Fitting a helical minibinder to an archaeal exosome protein

How can a small helical protein grip a surface that mixes greasy side chains with charges of both signs? That is the challenge posed by this exosome protein from Thermoprotei, whose site spreads over strands and neighbouring loops and helix. Covering nonpolar groups is generally favorable, but charged groups stripped of water need partners. All structures and binding effects here are computed predictions, with none measured.

Target sequence: MRVIRVKQVVIETFSHATEDFSKVKQALLNTIPSDMRNRVRVDVVNVKGHYGNEIGILKLRIKGSESLNVLKNIICSLSSTERNILIATLSNRVNAKASHLYIRLSKQQAYLNRLTLLEGGDVIKVMATIEGAMDVERLRKFLTELIGGCK

Starting binder, 71 residues: MDKDLDRIKDLIPEVKDLIFEQGEGYGKYMIVSRIEDFVLDNIQSITKKQAQAIIDFLEGLVKELRRRQNQ

Backbone model:
Amino acid sequence: MRVIRVKQVVIETFSHATEDFSKVKQALLNTIPSDMRNRVRVDVVNVKGHYGNEIGILKLRIKGSESLNVLKNIICSLSSTERNILIATLSNRVNAKASHLYIRLSKQQAYLNRLTLLEGGDVIKVMATIEGAMDVERLRKFLTELIGGCK
Amino acid sequence: MDKDLDRIKDLIPEVKDLIFEQGEGYGKYMIVSRIEDFVLDNIQSITKKQAQAIIDFLEGLVKELRRRQNQ
Repeated sequence: MRVIRVKQVVIETFSHATEDFSKVKQALLNTIPSDMRNRVRVDVVNVKGHYGNEIGILKLRIKGSESLNVLKNIICSLSSTERNILIATLSNRVNAKASHLYIRLSKQQAYLNRLTLLEGGDVIKVMATIEGAMDVERLRKFLTELIGGCK
Repeated sequence: MDKDLDRIKDLIPEVKDLIFEQGEGYGKYMIVSRIEDFVLDNIQSITKKQAQAIIDFLEGLVKELRRRQNQ
């Protein structure tokens, strides 16, 4: 029997020159459980944008046994309506093998310690690497069971 | 078209990881991130021609980044 497991979760966002960097970093950290926030490394790279303005790339990576808990925390923090949207639209968020799951969150809401789905633009990007799913429908079942464990 | 979209979704994390491993090309990281958003926002309307152009760009970037690793 194949076991689905979450191999890693990468979470990233950009800090534009007009933004308060510390607030953007806090928004990023608010996507993970509070007991992990002081022990993860946030990689920061500053680059010049297209028009010469400076942009910060902020990235964190969770590997191994904590990866499932990080993904579960994100999904369980969504409203019940947004969990249903995530499940219903799952095929748009994964590759066919369901080995890469993409979730985009509101950067502004994350700063306010609320995780909400947002499409387009200026978001926090979550990419989970999944092993063992093989197709979208198996991943959908796995995530539906995970949601059943949310408080 | 689904195969093309799947290829793009596989290539994006590979390119992002290679850029971070090499510590350079972060301007291209910004371009790849915009491509990611375009694909996810337009998954139902992206044309075969658009998908192929994206694949060609990402595969070319993977080749360039991997060639630098082998030097």

Each design makes one replacement in the incumbent, the best binder so far, and is compared with it.

1. Problem. The binder's Ile12, in helix 1, only grazes the target's Tyr102. What does I12K do? Solution. It is predicted to diminish binding sharply, and no reliable complex emerges. So faint a contact cannot explain the loss. Ile12 may instead support the binder's own core, where a charge would be costly. The starting binder remains the incumbent.

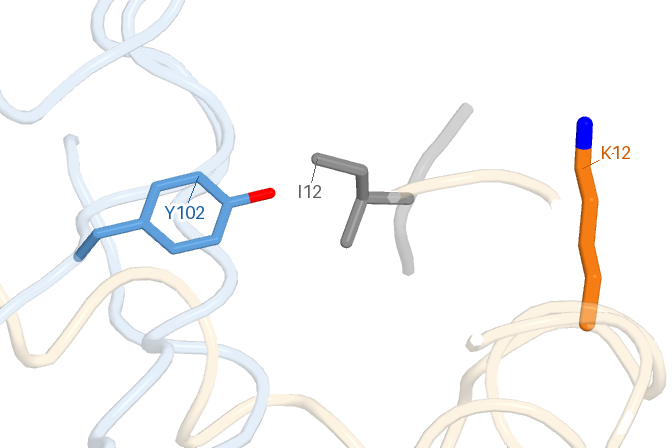
I12K is laid onto the incumbent's pose beside target Tyr102, with the old side chain gray, the new one orange and target residues blue. Throughout, dashed lines are the polar contacts of just the one model drawn; the text follows the consensus of the predictions, so the two can differ.

2. Problem. In helix 2, the binder's Met30 rests on the target's Phe14, Val47 and Ile55. How does M30G fare? Solution. Predicted binding is essentially unchanged, so the incumbent stays. Gly30 just brushes Phe14, while the binder's Phe20 loses target Ile57 and its Gln44 loses a hydrogen bond to target Asn92. The contacts do not explain this tolerance, though neighbouring side chains may cover the nonpolar patch well enough.

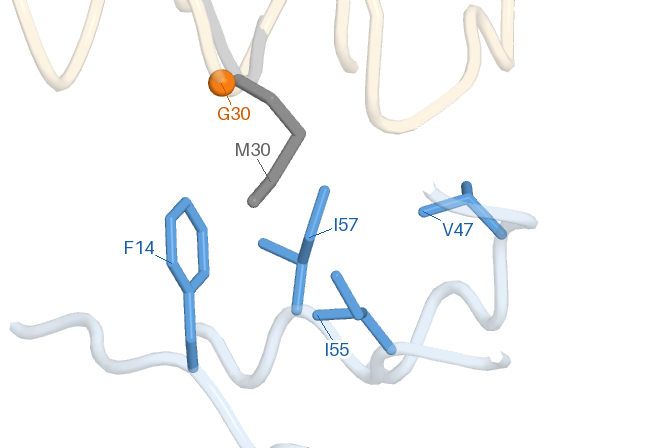
M30G is shown with target Phe14, Val47, Ile55 and Ile57.

3. Problem. The binder's Glu36, in helix 2, lies against the target's Tyr102 and forms a salt bridge with Lys125, close to the like-charged Glu12. What follows from G36 taking its place, as E36G? Solution. The replacement is predicted to diminish binding greatly and is dropped. No dependable pose is found. Glycine probably leaves a gap over Tyr102 and Lys125, and its flexibility may also loosen the helix.

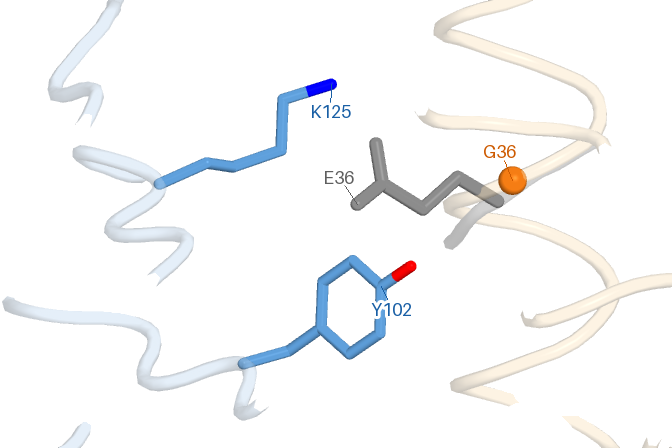
E36G appears beside target Tyr102 and Lys125.

4. Problem. Ile43 sits in a binder loop after helix 2 and touches the target's Asn92. What is the effect of I43A? Solution. It is predicted to boost binding, and this design becomes the incumbent. Ala43 makes no lasting target contact. The binder's Gln44 also loses its hydrogen bond to Asn92, and its Met30 leaves target Val47. These losses do not account for a gain; perhaps a smaller side chain lets the loop settle more easily.

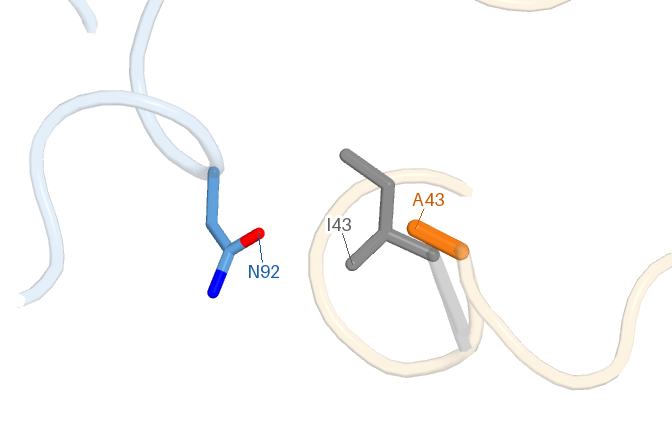
I43A is drawn next to target Asn92.

5. Problem. The binder's Phe20, in helix 1, covers the target's Val45, Ile57 and Lys59. How does F20V compare? Solution. A steep fall in binding is predicted, and Phe20 is kept. Val20 makes only a glancing contact with Lys59. Valine is nonpolar too, but it seems too short to reach across these strand residues, and its branching suits a helix poorly.

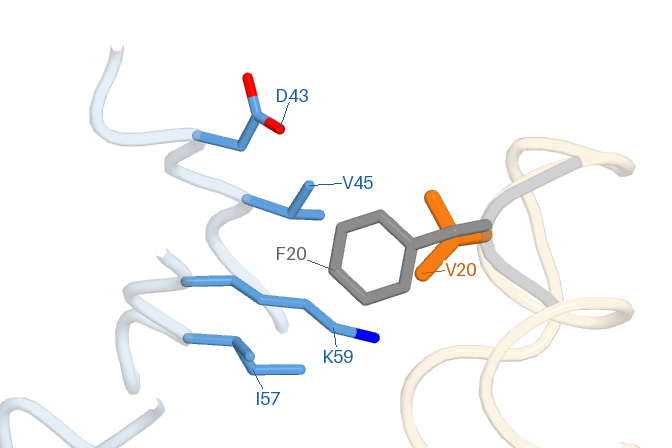
F20V is shown with target Asp43, Val45, Ile57 and Lys59.

6. Problem. The binder's Lys9, in helix 1, packs against the target's Asn95 and Tyr102, and hydrogen-bonds to Tyr102 and the backbone of Val94. What does K9F bring? Solution. This replacement is predicted to boost binding and joins I43A in the incumbent. Phe9 nestles among target Asn95, His100 and Tyr102, with a backbone hydrogen bond involving His100. Nearby, the binder's Asp2 reaches target Ala96, and its Asp6 hydrogen-bonds to Asn95 and the Lys97 backbone. Binder Asp10 loses Asn95, Pro13 loses His100, and Tyr29 loses target Phe14. A flat ring probably fills this partly aromatic niche better than a flexible, charged chain.

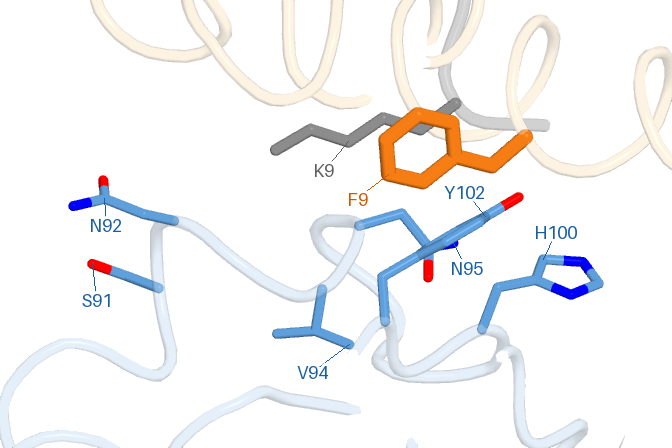
K9F appears among target Val94, Asn95, His100 and Tyr102.

7. Problem. The binder's Phe20 now lies over the target's Asp43, Val45 and Lys59. What happens with F20W? Solution. The predicted binding holds about level, and the incumbent stands. Trp20 keeps those partners and adds Ile57. The binder's Tyr29 gains a hydrogen bond to Lys59, while its Pro13 leaves target Met127. Taken with valine, this suggests that a large ring supplies the needed reach and that further bulk adds little.

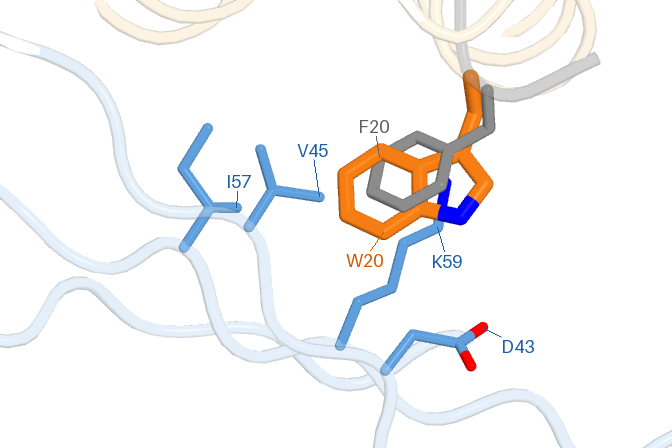
F20W is drawn with target Asp43, Val45, Ile57 and Lys59.

8. Problem. The binder's Leu40, in helix 2, leans on the target's Tyr102 and Arg104. What results from L40N? Solution. The change is predicted to diminish binding and is not kept. Asn40 retains Tyr102 but loses Arg104, and binder Pro13 again parts from target Met127. A polar amide is probably a poorer cover for the tyrosine ring and the arginine's hydrocarbon stem.

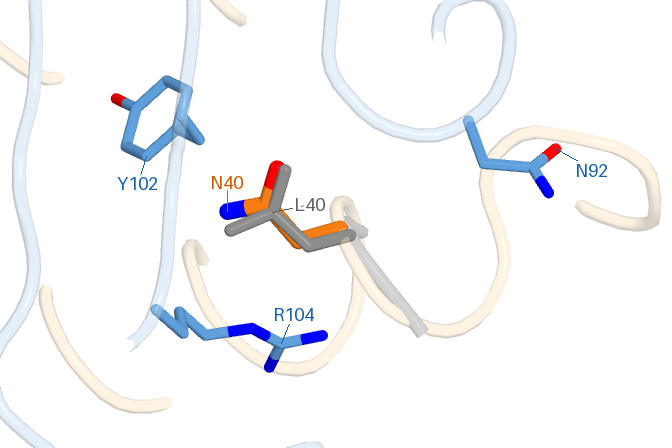
L40N is shown near target Asn92, Tyr102 and Arg104.

9. Problem. In the incumbent, Glu36 packs against the target's Tyr102 and Lys125, hydrogen-bonding to the former and salt-bridging to the latter, with target Glu12 close by. How does E36Q perform? Solution. Glutamine is predicted to diminish binding, so Glu36 stays. Gln36 keeps only the packing on Tyr102. Binder Tyr29 gains target Phe14 and Leu40 gains Arg93, while Met30 loses Ile57. Losing all contact with Lys125 seems to outweigh any relief from repulsion by Glu12.

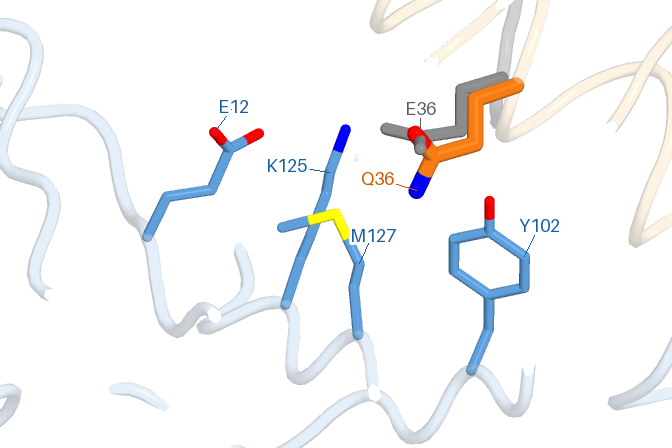
E36Q appears with target Glu12, Tyr102, Lys125 and Met127.

10. Problem. The binder's Asp41, in helix 2, forms a salt bridge with the target's Arg104 and lies near the like-charged Glu119. What does D41E do? Solution. Weaker binding is predicted, leaving the incumbent in place. Glu41 still pairs with Arg104 and now packs against it. However, binder Leu40 trades Arg104 for target Arg93, Glu36 stops packing on target Lys125, and Pro13 loses target Met127. The longer acid may preserve its own pairing at its neighbours' expense.

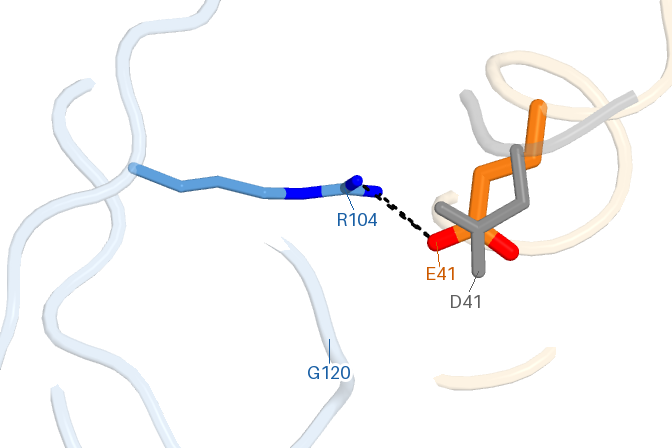
D41E is drawn beside target Arg104 and Gly120.

11. Problem. The binder's Arg34, in helix 2, scarcely meets the target's Gly121. What comes of R34K? Solution. No appreciable change in binding is predicted, and Arg34 is retained. Lys34 has no persistent target partner. Binder Met30 picks up target Val47, while Pro13 loses Met127 and Ser33 loses its backbone hydrogen bond with Lys125. The position appears peripheral enough for either basic residue.

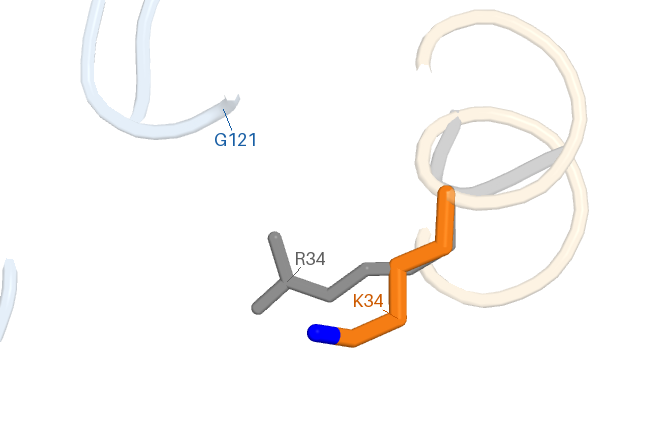
R34K is shown near target Gly121.

12. Problem. The binder's Asp41 still pairs with the target's Arg104, near Glu119. How does D41W fare? Solution. It is predicted to diminish binding severely and is discarded. Trp41 rests against Glu119, and the salt bridge is gone. Binder Leu40 gains target Arg93, but farther along the helix Met30 loses target Ile55 and Ile57, and Ser33 loses Phe14. The bulky ring may displace helix 2 as well as depriving Arg104 of a partner.

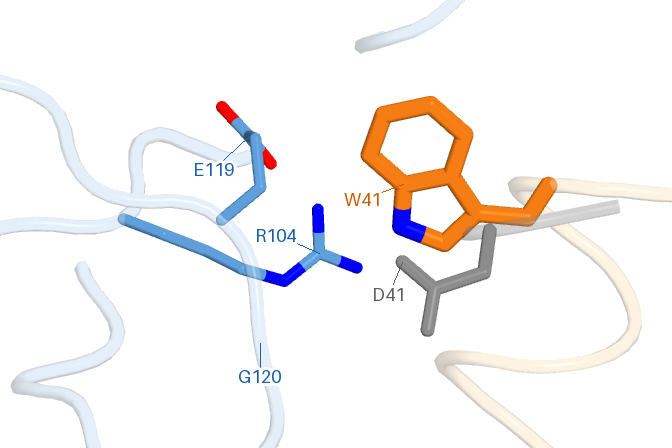
D41W appears with target Arg104, Glu119 and Gly120.

13. Problem. The binder's Leu40 packs against the target's Tyr102 and Arg104. What is the effect of L40F? Solution. Phenylalanine is predicted to diminish binding, so the incumbent holds. Phe40 keeps both partners and adds target Arg93, yet binder Glu36 no longer packs on target Lys125 and Pro13 leaves Met127. Being nonpolar is apparently insufficient here, as the larger ring may disturb the surrounding fit.

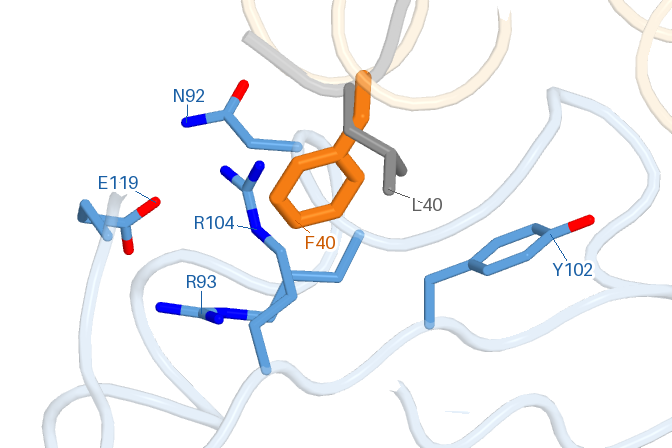
L40F is drawn with target Arg93, Tyr102, Arg104 and Glu119.

14. Problem. With the binder's Leu40 still against the target's Tyr102 and Arg104, what does L40E do? Solution. Predicted binding falls, and leucine stays. Glu40 touches Tyr102 and forms a salt bridge with Arg104. Meanwhile binder Glu36 loses its hydrogen bond to Tyr102, Ser33 loses its backbone bond with target Lys125, and Pro13 loses Met127. Binder Asp37 and Asp41 already pair with Arg104 in the incumbent, so another acid probably offers less than leucine's snug packing.

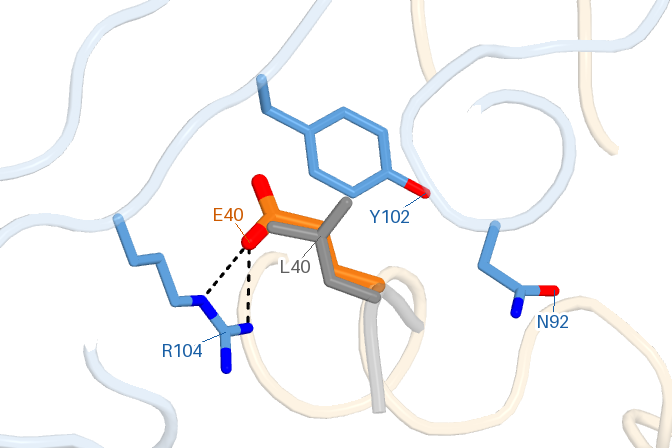
L40E is shown near target Asn92, Tyr102 and Arg104.

15. Problem. The binder's Asp37, in helix 2, makes salt bridges with the target's Arg104 and Lys125. What follows from D37R? Solution. The reversal is predicted to diminish binding drastically and is not carried forward. The complex has no trustworthy pose. Arginine presumably turns attraction into repulsion, and its length may crowd the site too.

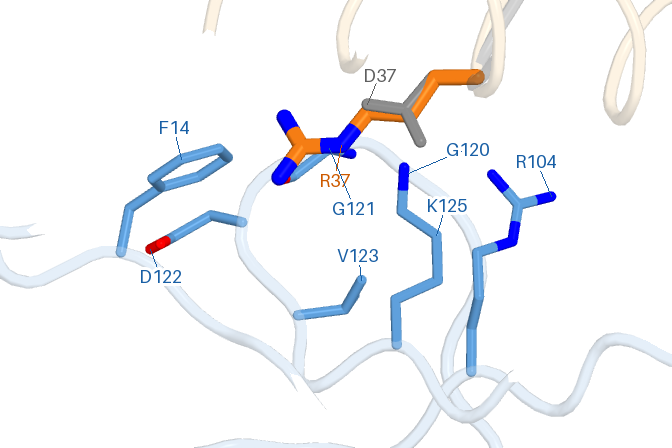
D37R is laid onto the incumbent's pose near target Phe14, Arg104, Asp122 and Lys125.

16. Problem. The binder's Glu36 has both packing and polar contacts with the target's Tyr102 and Lys125, near Glu12. How does E36L compare? Solution. Binding is predicted to stay much the same, and the incumbent is kept. Leu36 packs against both Tyr102 and Lys125 without a salt bridge. Binder Tyr29 gains target Phe14 and Lys16 is no longer close to Lys125, though Pro13 loses Met127 and Ser33 loses its backbone bond with Lys125. Alongside glycine and glutamine, this suggests that covering both target residues matters more than charge itself.

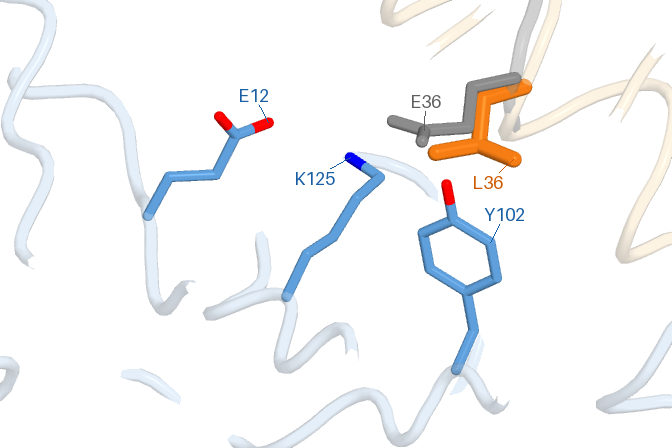
E36L appears with target Glu12, Tyr102 and Lys125.

The best design overall is K9F/I43A, predicted to bind far better than the starting binder.

Final sequence: MDKDLDRIFDLIPEVKDLIFEQGEGYGKYMIVSRIEDFVLDNAQSITKKQAQAIIDFLEGLVKELRRRQNQ

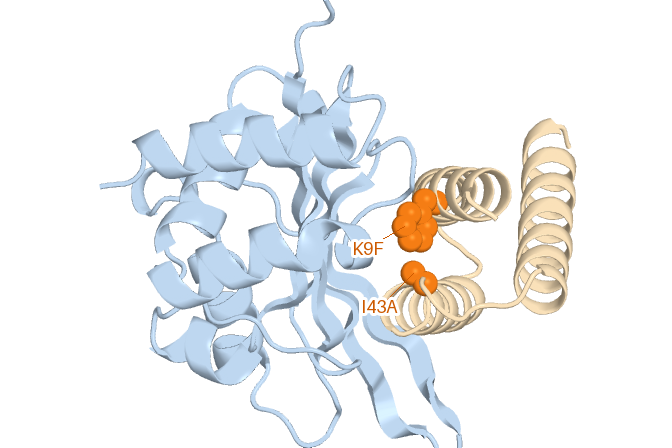
The final complex shows the target in pale blue and the binder in pale orange, with side chains that differ from the start as orange spheres.

On helix 1, the predictions favor phenylalanine at binder position 9, against the target's Asn95, His100 and Tyr102, and a large aromatic ring at 20, over target Val45 and Lys59. On helix 2, they favor glutamate or leucine at 36 to cover target Tyr102 and Lys125, leucine at 40 against Tyr102 and Arg104, and aspartates at 37 and 41 facing the basic patch of Arg104 and Lys125. Alanine is preferred to isoleucine at binder loop position 43, while positions 30 and 34 tolerate the replacements tried. The binder's Asp6, Asp17, Tyr26 and Tyr29 also contact the target, but their importance is untested.

The predictions argue against lysine at binder position 12, a short side chain at 20, glycine or glutamine at 36, a positive charge at 37, polar or bulkier residues at 40, and anything larger than aspartate among those tried at 41.